# Side-chain substitutions in a minibinder for a HigA family antidote protein

Our target is a bacterial addiction module antidote protein of the HigA family.

Target sequence: MMKRKPTHPGEFVREDILEEFSLSRKQLAELLGVSEKTVSELADQRRGLSPDMALRIGRFTKTNPKTWMNLQITWDLWEASTKKSASIRKVRPFVEPDLVGQS

Starting binder sequence: MEELEEELEELEERLRRKGALGEGTSLRALLRLYSRLILENEPDISEEEMREVFAPIFFSAFFPDDPDEEDREMREELIRLGNEVFREERAR

Modelled complex:
Amino acid sequence: MMKRKPTHPGEFVREDILEEFSLSRKQLAELLGVSEKTVSELADQRRGLSPDMALRIGRFTKTNPKTWMNLQITWDLWEASTKKSASIRKVRPFVEPDLVGQS
Amino acid sequence: MEELEEELEELEERLRRKGALGEGTSLRALLRLYSRLILENEPDISEEEMREVFAPIFFSAFFPDDPDEEDREMREELIRLGNEVFREERAR
């Protein structure tokens, strides 16, 4: 399990792009070529980061889109592991059958 | 005395004149973003490792093709200032 709560990609968009670049959500949407709704829902963490948005943000910020997708993957794993931990822990690891009893 | 901010502003203007940084883009904001993304993915990264991460980014992201002498000079300054911004972000 993860040691700490990861940062949702939307937090980076809201704090490190919108706030730090002094951009409105409409301005960023125009720069990225997407709807204002898409930017707002991501920044408010109501929507996850898609590969399309990772490519657009990566180009805008000169960052690797895989870095952004890794943020989303890390968030999704944390969320699932935290909110569904009981049922996931019921899945037992595979153990190779012991062949000693057959010979 | 004061310097990191003044140096960032000076380099930012040089990058804009070369067309390497667009209008409405803040160099400080980009370097902060890079630092925070790296710290999120590698919270225990050493400063030596950090320089090796920054160098390829600045070589390709800001100066993608045929760099001239000024491009190379700005690239070295960008690495140095990027390390300074990283140091500030880690200390927070």

Every structure here is computed, and every verdict on binding is a prediction from a modelled interface, not a measurement.

## Variant 1: T25Q/P56G

We begin with the binder's T25, a loop residue resting against target F21, and P56, which sits in helix 3 without a steady target contact. The modelled interaction gets stronger, and this becomes the running best. Q25 only brushes target F60, and G56 gains no partner. Replacing a helical proline may relieve backbone strain, but we cannot credit either substitution alone.

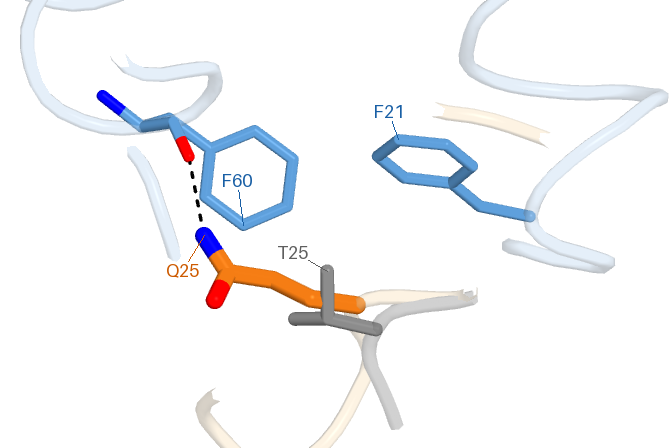
T25Q beside target F21 and F60, with the old side chain gray, the new one orange and target residues blue. Each close-up shows one of several predicted models, with close polar atoms joined by dashes; the text goes by what most predictions agree on, which may be fewer bonds.

## Variant 2: S26T/R32K

In the binder's loop, S26 grazes target F21, while R32 in helix 2 lies against target E20 and forms a salt bridge with it. The pair is predicted to be beneficial, so we carry both forward. T26 makes no lasting contact, and K32, still positive, keeps both interactions with E20. The contacts leave the gain unexplained.

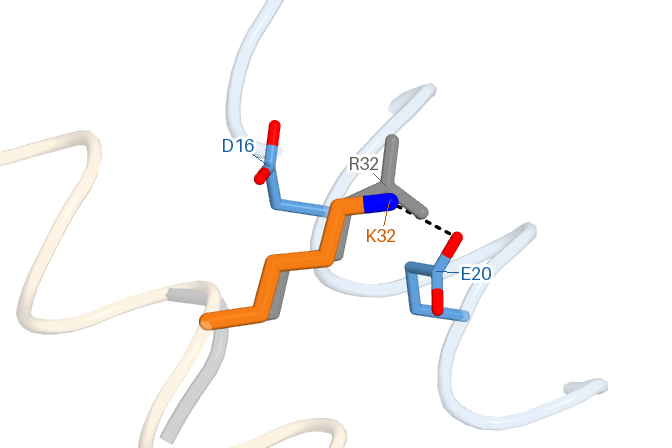
R32K with target D16 and E20.

## Variant 3: A29G

Now take the binder's A29, in helix 2, which sits against target E20 and F21. Removing its methyl group gives higher predicted affinity, and G29 joins the running best. Glycine hardly reaches either residue, and binder K32 stops packing on E20 while keeping the salt bridge. Perhaps the extra room lets the helix settle more comfortably.

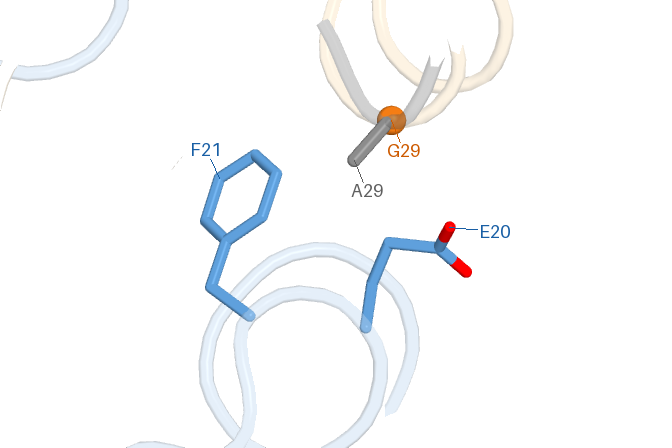
A29G facing target E20 and F21.

## Variant 4: G22S/Q25D

Back in the binder's loop, G22 has no steady partner, but Q25 by now lies against target F21 and F60 and hydrogen-bonds to the F60 backbone. This variant ranks far worse, and we set it aside. The binder shifts, D25 merely skims the target, and binder E40 loses its salt bridge to target R4. Aspartate is shorter than glutamine and lacks its hydrogen-bond donor, which may loosen the loop.

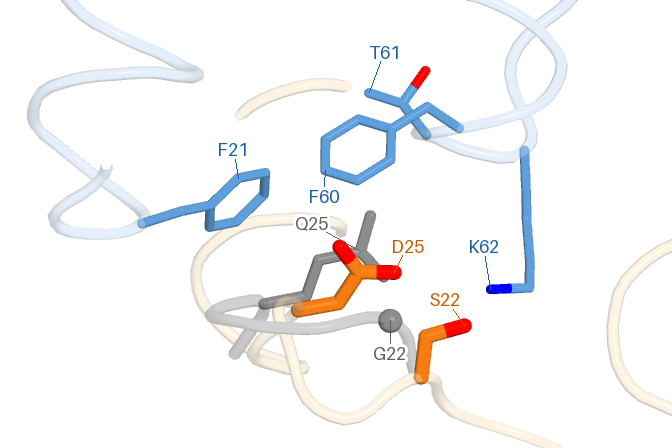
G22S/Q25D near target F21, F60, T61 and K62.

## Variant 5: R75Q

The binder's R75 lies in helix 4 and has no regular contact with the target. The substitution is predicted to be neutral, so the running best keeps arginine. Q75 makes no contact either, and is presumably too remote to matter.

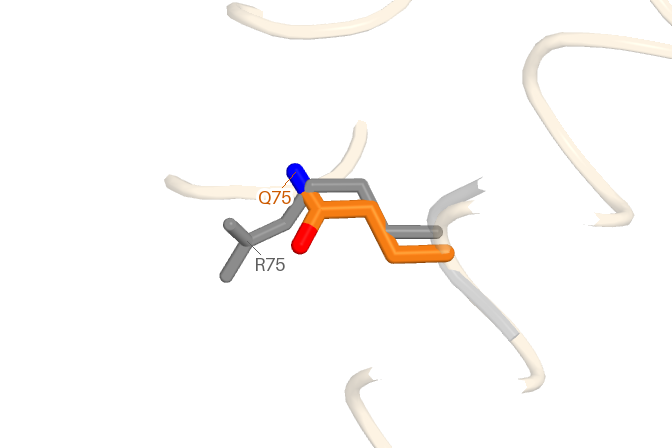
R75Q, with no target residue close enough to draw.

## Variant 6: L37W/N41Y

On binder helix 2, L37 nestles among target F12, T63, T67 and W68, and N41 grazes target T67, N70 and L71. Predicted affinity is much lower, and neither substitution stays. The binder cannot be placed with confidence, so we have no new contacts to read. Two large rings may be more than this surface accommodates.

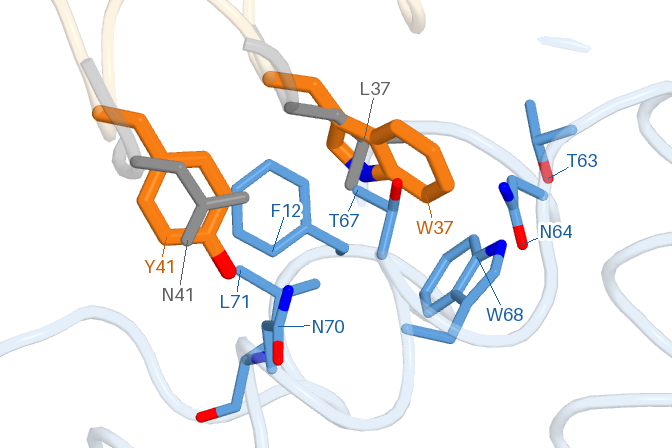
L37W/N41Y among target F12, T63, T67, W68, N70 and L71.

## Variant 7: L30F/E40D

Both positions are on binder helix 2. L30 touches target F21, while E40 forms a salt bridge with target R4, hydrogen-bonds to the backbone and side chain of target T7, and lies against target T7, F12 and L71. The modelled interaction gets far weaker, so the running best stands. F30 adds a contact with target T61, but D40 keeps only F12 and the bond to the T7 side chain. The charge is the same, so reach probably matters, although binder Q25 also loses its hydrogen bond.

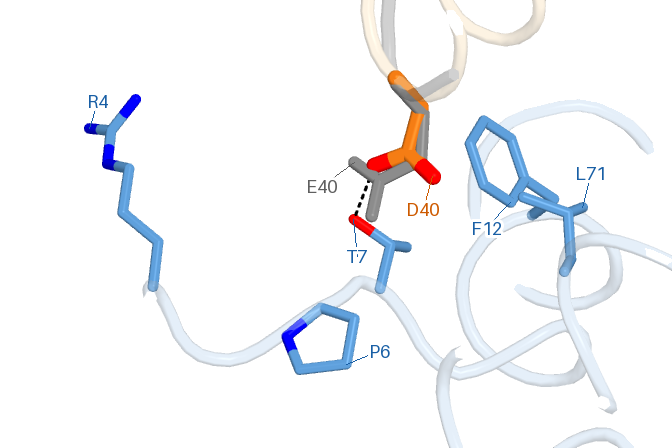
E40D with target R4, T7, F12 and L71.

## Variant 8: L37Y/F62Q

Here we change binder L37, in its patch around target F12 and W68, together with F62, a loop residue leaning on target K62. The pair is predicted to be strongly deleterious and is dropped. No reliable binding arrangement emerges. Tyrosine may be too bulky for the leucine's place, though losing the ring at 62 could contribute.

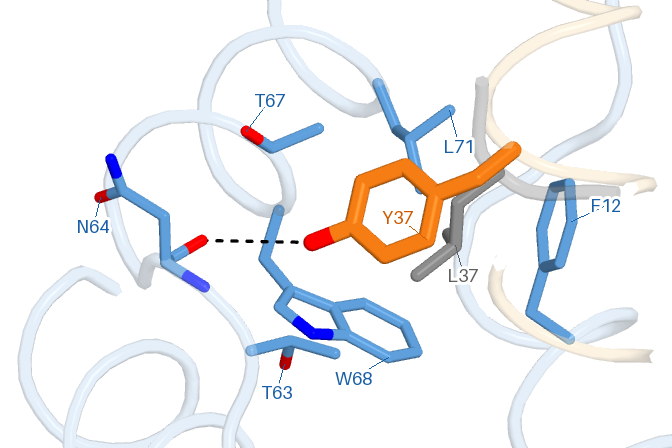
L37Y beside target F12, T63, T67 and W68.

## Variant 9: G29K/E40T

In binder helix 2, G29 scarcely meets target E20 and F21, and E40 holds target R4 and T7. This one ranks far below the running best. K29 reaches E20 and F21 and hydrogen-bonds to the E20 backbone, while T40 retains only target F12 and L71. The lysine may crowd a spot where glycine outranks alanine, and a short, neutral threonine seems a poor replacement for the carboxylate.

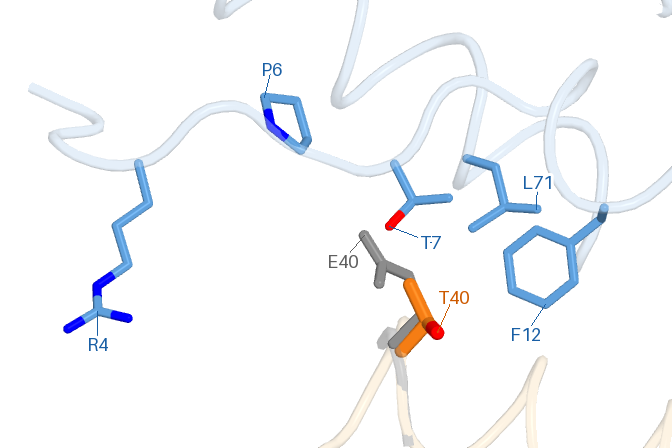
E40T near target R4, T7, F12 and L71.

## Variant 10: R36E/L37F

The binder's R36, in helix 2, forms salt bridges with target E15 and D16 and, like its neighbour L37, rests on target F12. We get much lower predicted affinity and keep neither substitution. The model finds no convincing placement. A negative charge facing two acidic residues is a likely cause, but the larger ring at 37 may share the blame.

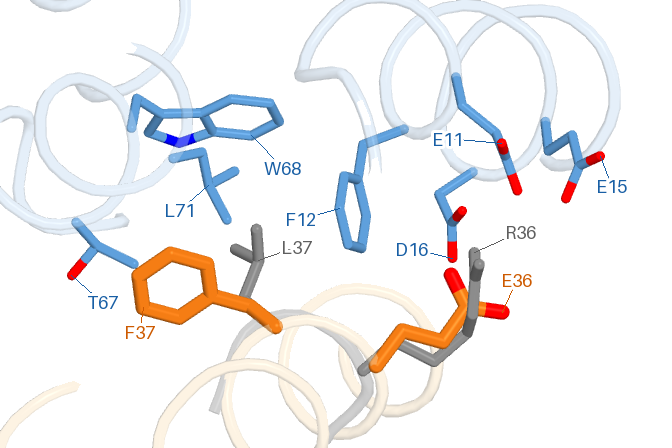
R36E/L37F laid onto the earlier design's pose, with target F12, E15, D16 and W68.

## Variant 11: L37F/I57T

Now the same substitution at binder L37, beside target F12 and W68, comes with one at I57, a helix 3 residue that grazes target K62. The variant ranks far worse and is discarded. F37 keeps the leucine's partners and adds target L71, yet binder Y34 loses its hydrogen bond to the target T61 backbone, and the loop loses contacts too. Extra bulk may be prying other parts of the interface apart.

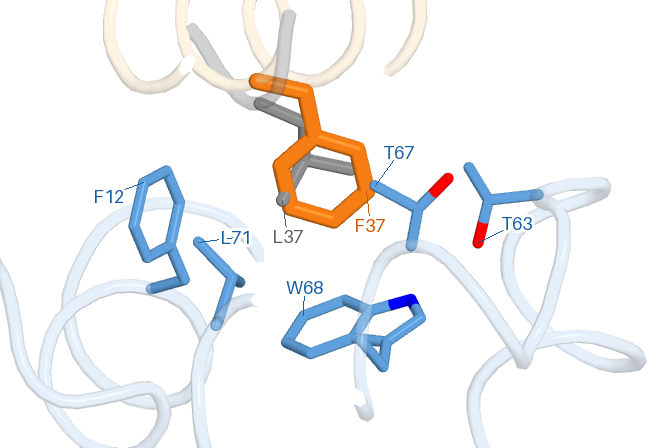
L37F among target F12, T63, T67, W68 and L71.

## Variant 12: Y34D/N41T

Look next at binder Y34, in helix 2, which makes that bond to target T61 and lies on target T63. Further along, N41 brushes target T67, N70 and L71. The modelled interaction gets weaker, and we stay with the running best. D34 still touches T63 and T41 settles against L71, but the hydrogen bond is gone. Aspartate is probably too short to stand in for tyrosine.

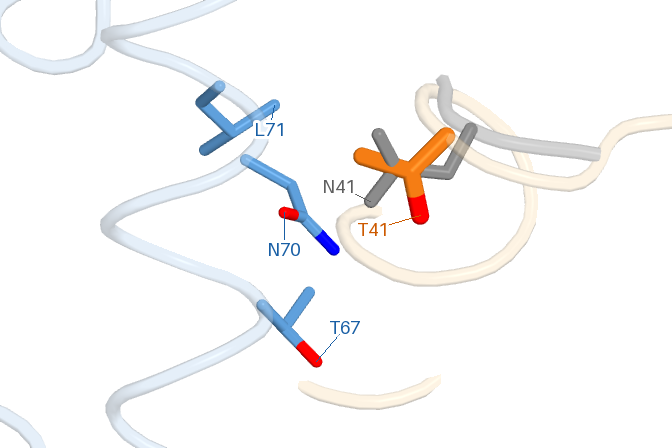
N41T with target T67, N70 and L71.

## Variant 13: L30Q/K32N

On binder helix 2, L30 covers target F21 and K32 pairs with target E20. Together, the substitutions are predicted to be highly deleterious, so neither is retained. Q30 trades F21 for a hydrogen bond to the target T61 backbone, binder Y34 switches its own bond to the target K62 backbone, and N32 hardly meets E20. The new bonds apparently cannot repay a lost hydrophobic contact and salt bridge.

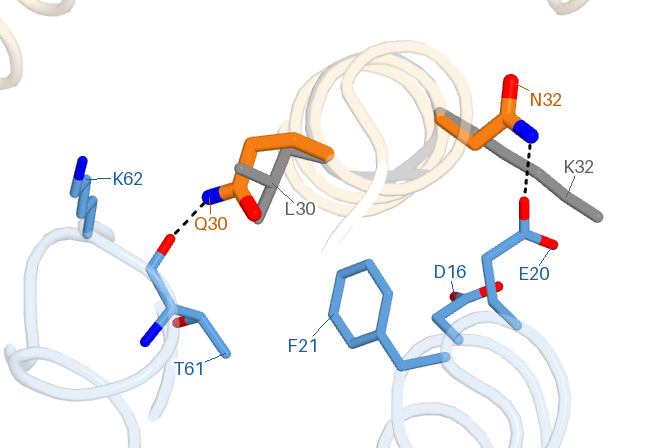
L30Q/K32N near target E20, F21, T61 and K62.

## Variant 14: Q25I/E40Q

Binder Q25 ties the loop to target F21 and F60, and E40 ties helix 2 to target R4 and T7. Predicted affinity falls sharply, leaving the running best unchanged. I25 keeps only F21. Q40 still bonds to the T7 side chain, but loses the backbone bond and the salt bridge. Since glutamine is about as long as glutamate, charge may matter at 40, though the loop change could also account for the drop.

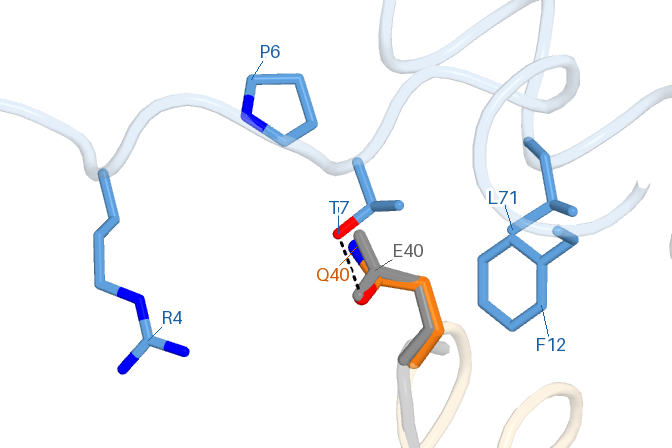
E40Q beside target R4, T7, F12 and L71.

## Variant 15: E23K/Q25R

Two positive charges now enter the binder's loop, where E23 rests on target L31 and Q25 engages target F21 and F60. The result ranks far worse and goes no further. K23 has no steady partner, and R25 touches only F21. Losing both the L31 and F60 attachments plausibly unseats the loop.

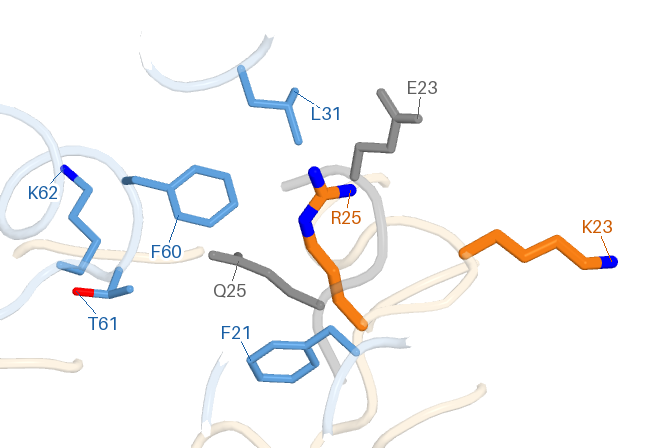
E23K/Q25R with target F21, L31, F60 and K62.

## Variant 16: L33I/L37E

These two leucines of binder helix 2 share target W68, with L33 also touching target D16 and T61, and L37 target F12, T63 and T67. The modelled interaction becomes much weaker, so we keep both leucines. There is no trustworthy pose to inspect. Burying a charge against aromatic rings is probably costly, and the branching of isoleucine may suit the helix less well.

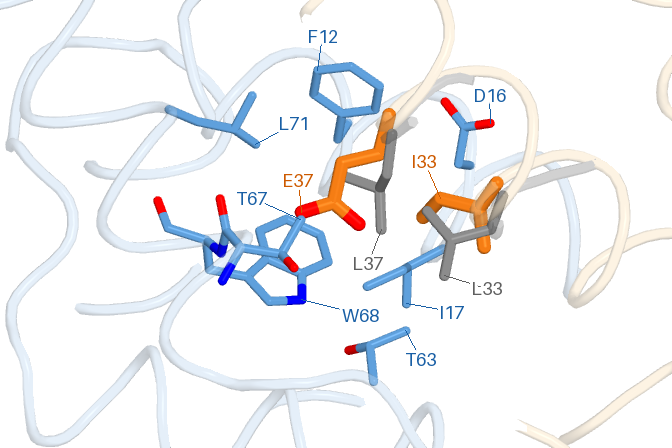
L33I/L37E laid onto the earlier design's pose, with target F12, D16, T63, T67 and W68.

## Variant 17: R36N/E40W

Here we replace two charged residues of binder helix 2: R36, paired with target E15 and D16, and E40, bonded to target R4 and T7. The combination is predicted to be deleterious and is not adopted. N36 hydrogen-bonds to D16, while W40 spreads over target F12, N70, L71 and T74. That packing may partly offset the missing salt bridges, since the drop is smaller than in the earlier variants at 40.

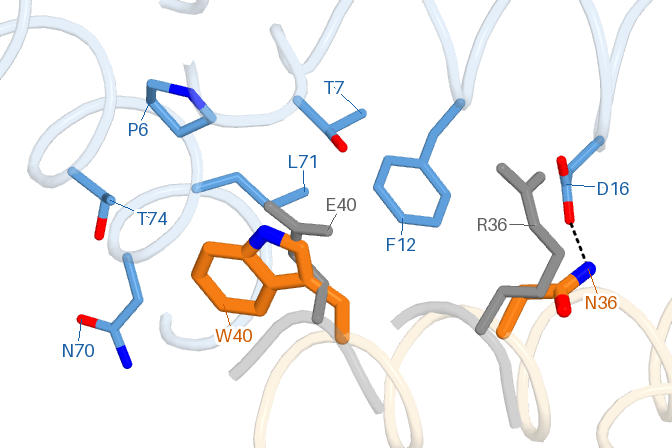
R36N/E40W near target F12, D16, N70, L71 and T74.

## Variant 18: R36W/N41M

Binder R36, with its salt bridges to target E15 and D16, now changes alongside N41, which lightly touches target T67, N70 and L71. Predicted affinity is lower, and the running best holds. W36 only grazes target F12, and M41 remains at the margin. Hydrophobic bulk seems a poor exchange for a positive charge beside this acidic patch.

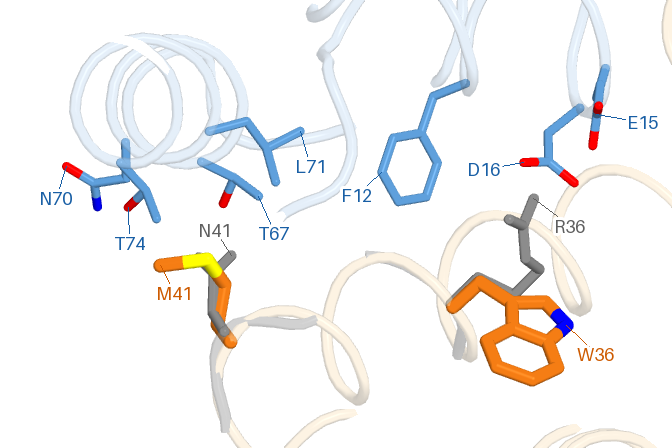
R36W/N41M with target F12, E15, D16, N70 and L71.

## Variant 19: L21V

The binder's L21 is a loop residue with no steady target contact. Valine ranks about the same, and we keep leucine. V21 has no partner either. Elsewhere, binder E40 gains a backbone hydrogen bond with target R4, while binder Q25 and L37 lose some packing, and these changes may cancel.

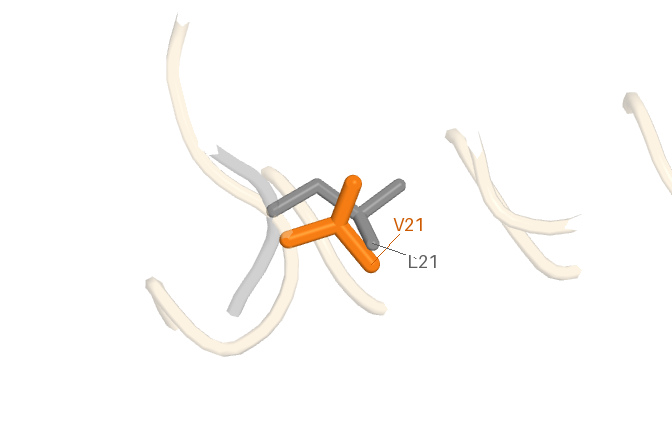
L21V, with no target residue near enough to show.

## What this target wants from a binder

The best design overall is variant 3, which carries T25Q/S26T/A29G/R32K/P56G and ranks far better than the start, with a confidently predicted interface.

Final binder sequence: MEELEEELEELEERLRRKGALGEGQTLRGLLKLYSRLILENEPDISEEEMREVFAGIFFSAFFPDDPDEEDREMREELIRLGNEVFREERAR

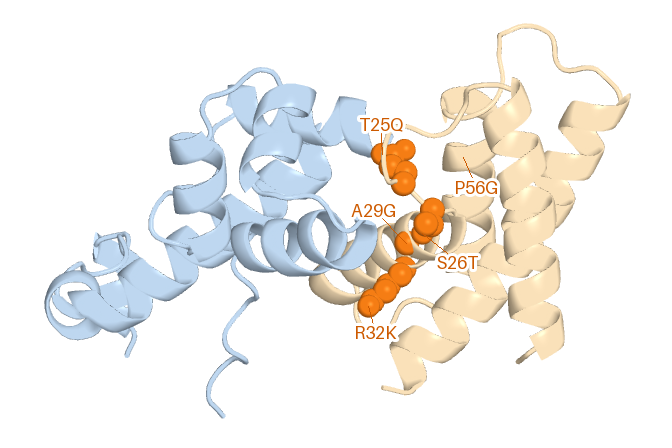
The whole final complex, with the target pale blue, the binder pale orange and side chains that differ from the start as orange spheres.

Most substitutions come in pairs, so our lessons about single positions are largely inferences, and only A29G is isolated as a gain. The predictions favor an interface carried by binder helix 2, with leucines at 30, 33 and 37 against target F21, W68 and F12, and tyrosine at 34 reaching the target T61 backbone. Around that core, they favor matched charges: lysine or arginine at 32 for target E20, arginine at 36 for target E15 and D16, and glutamate at 40 for target R4 and neighbouring T7. They also favor glycine at 29 and, in the loop, glutamate at 23 beside target L31 and glutamine at 25 beside target F60.

What they suggest avoiding is a ring or a charge at 37, a shorter or neutral side chain at 40, loss of the positive charge at 32 or 36, and loop substitutions that give up the hydrogen bond from Q25.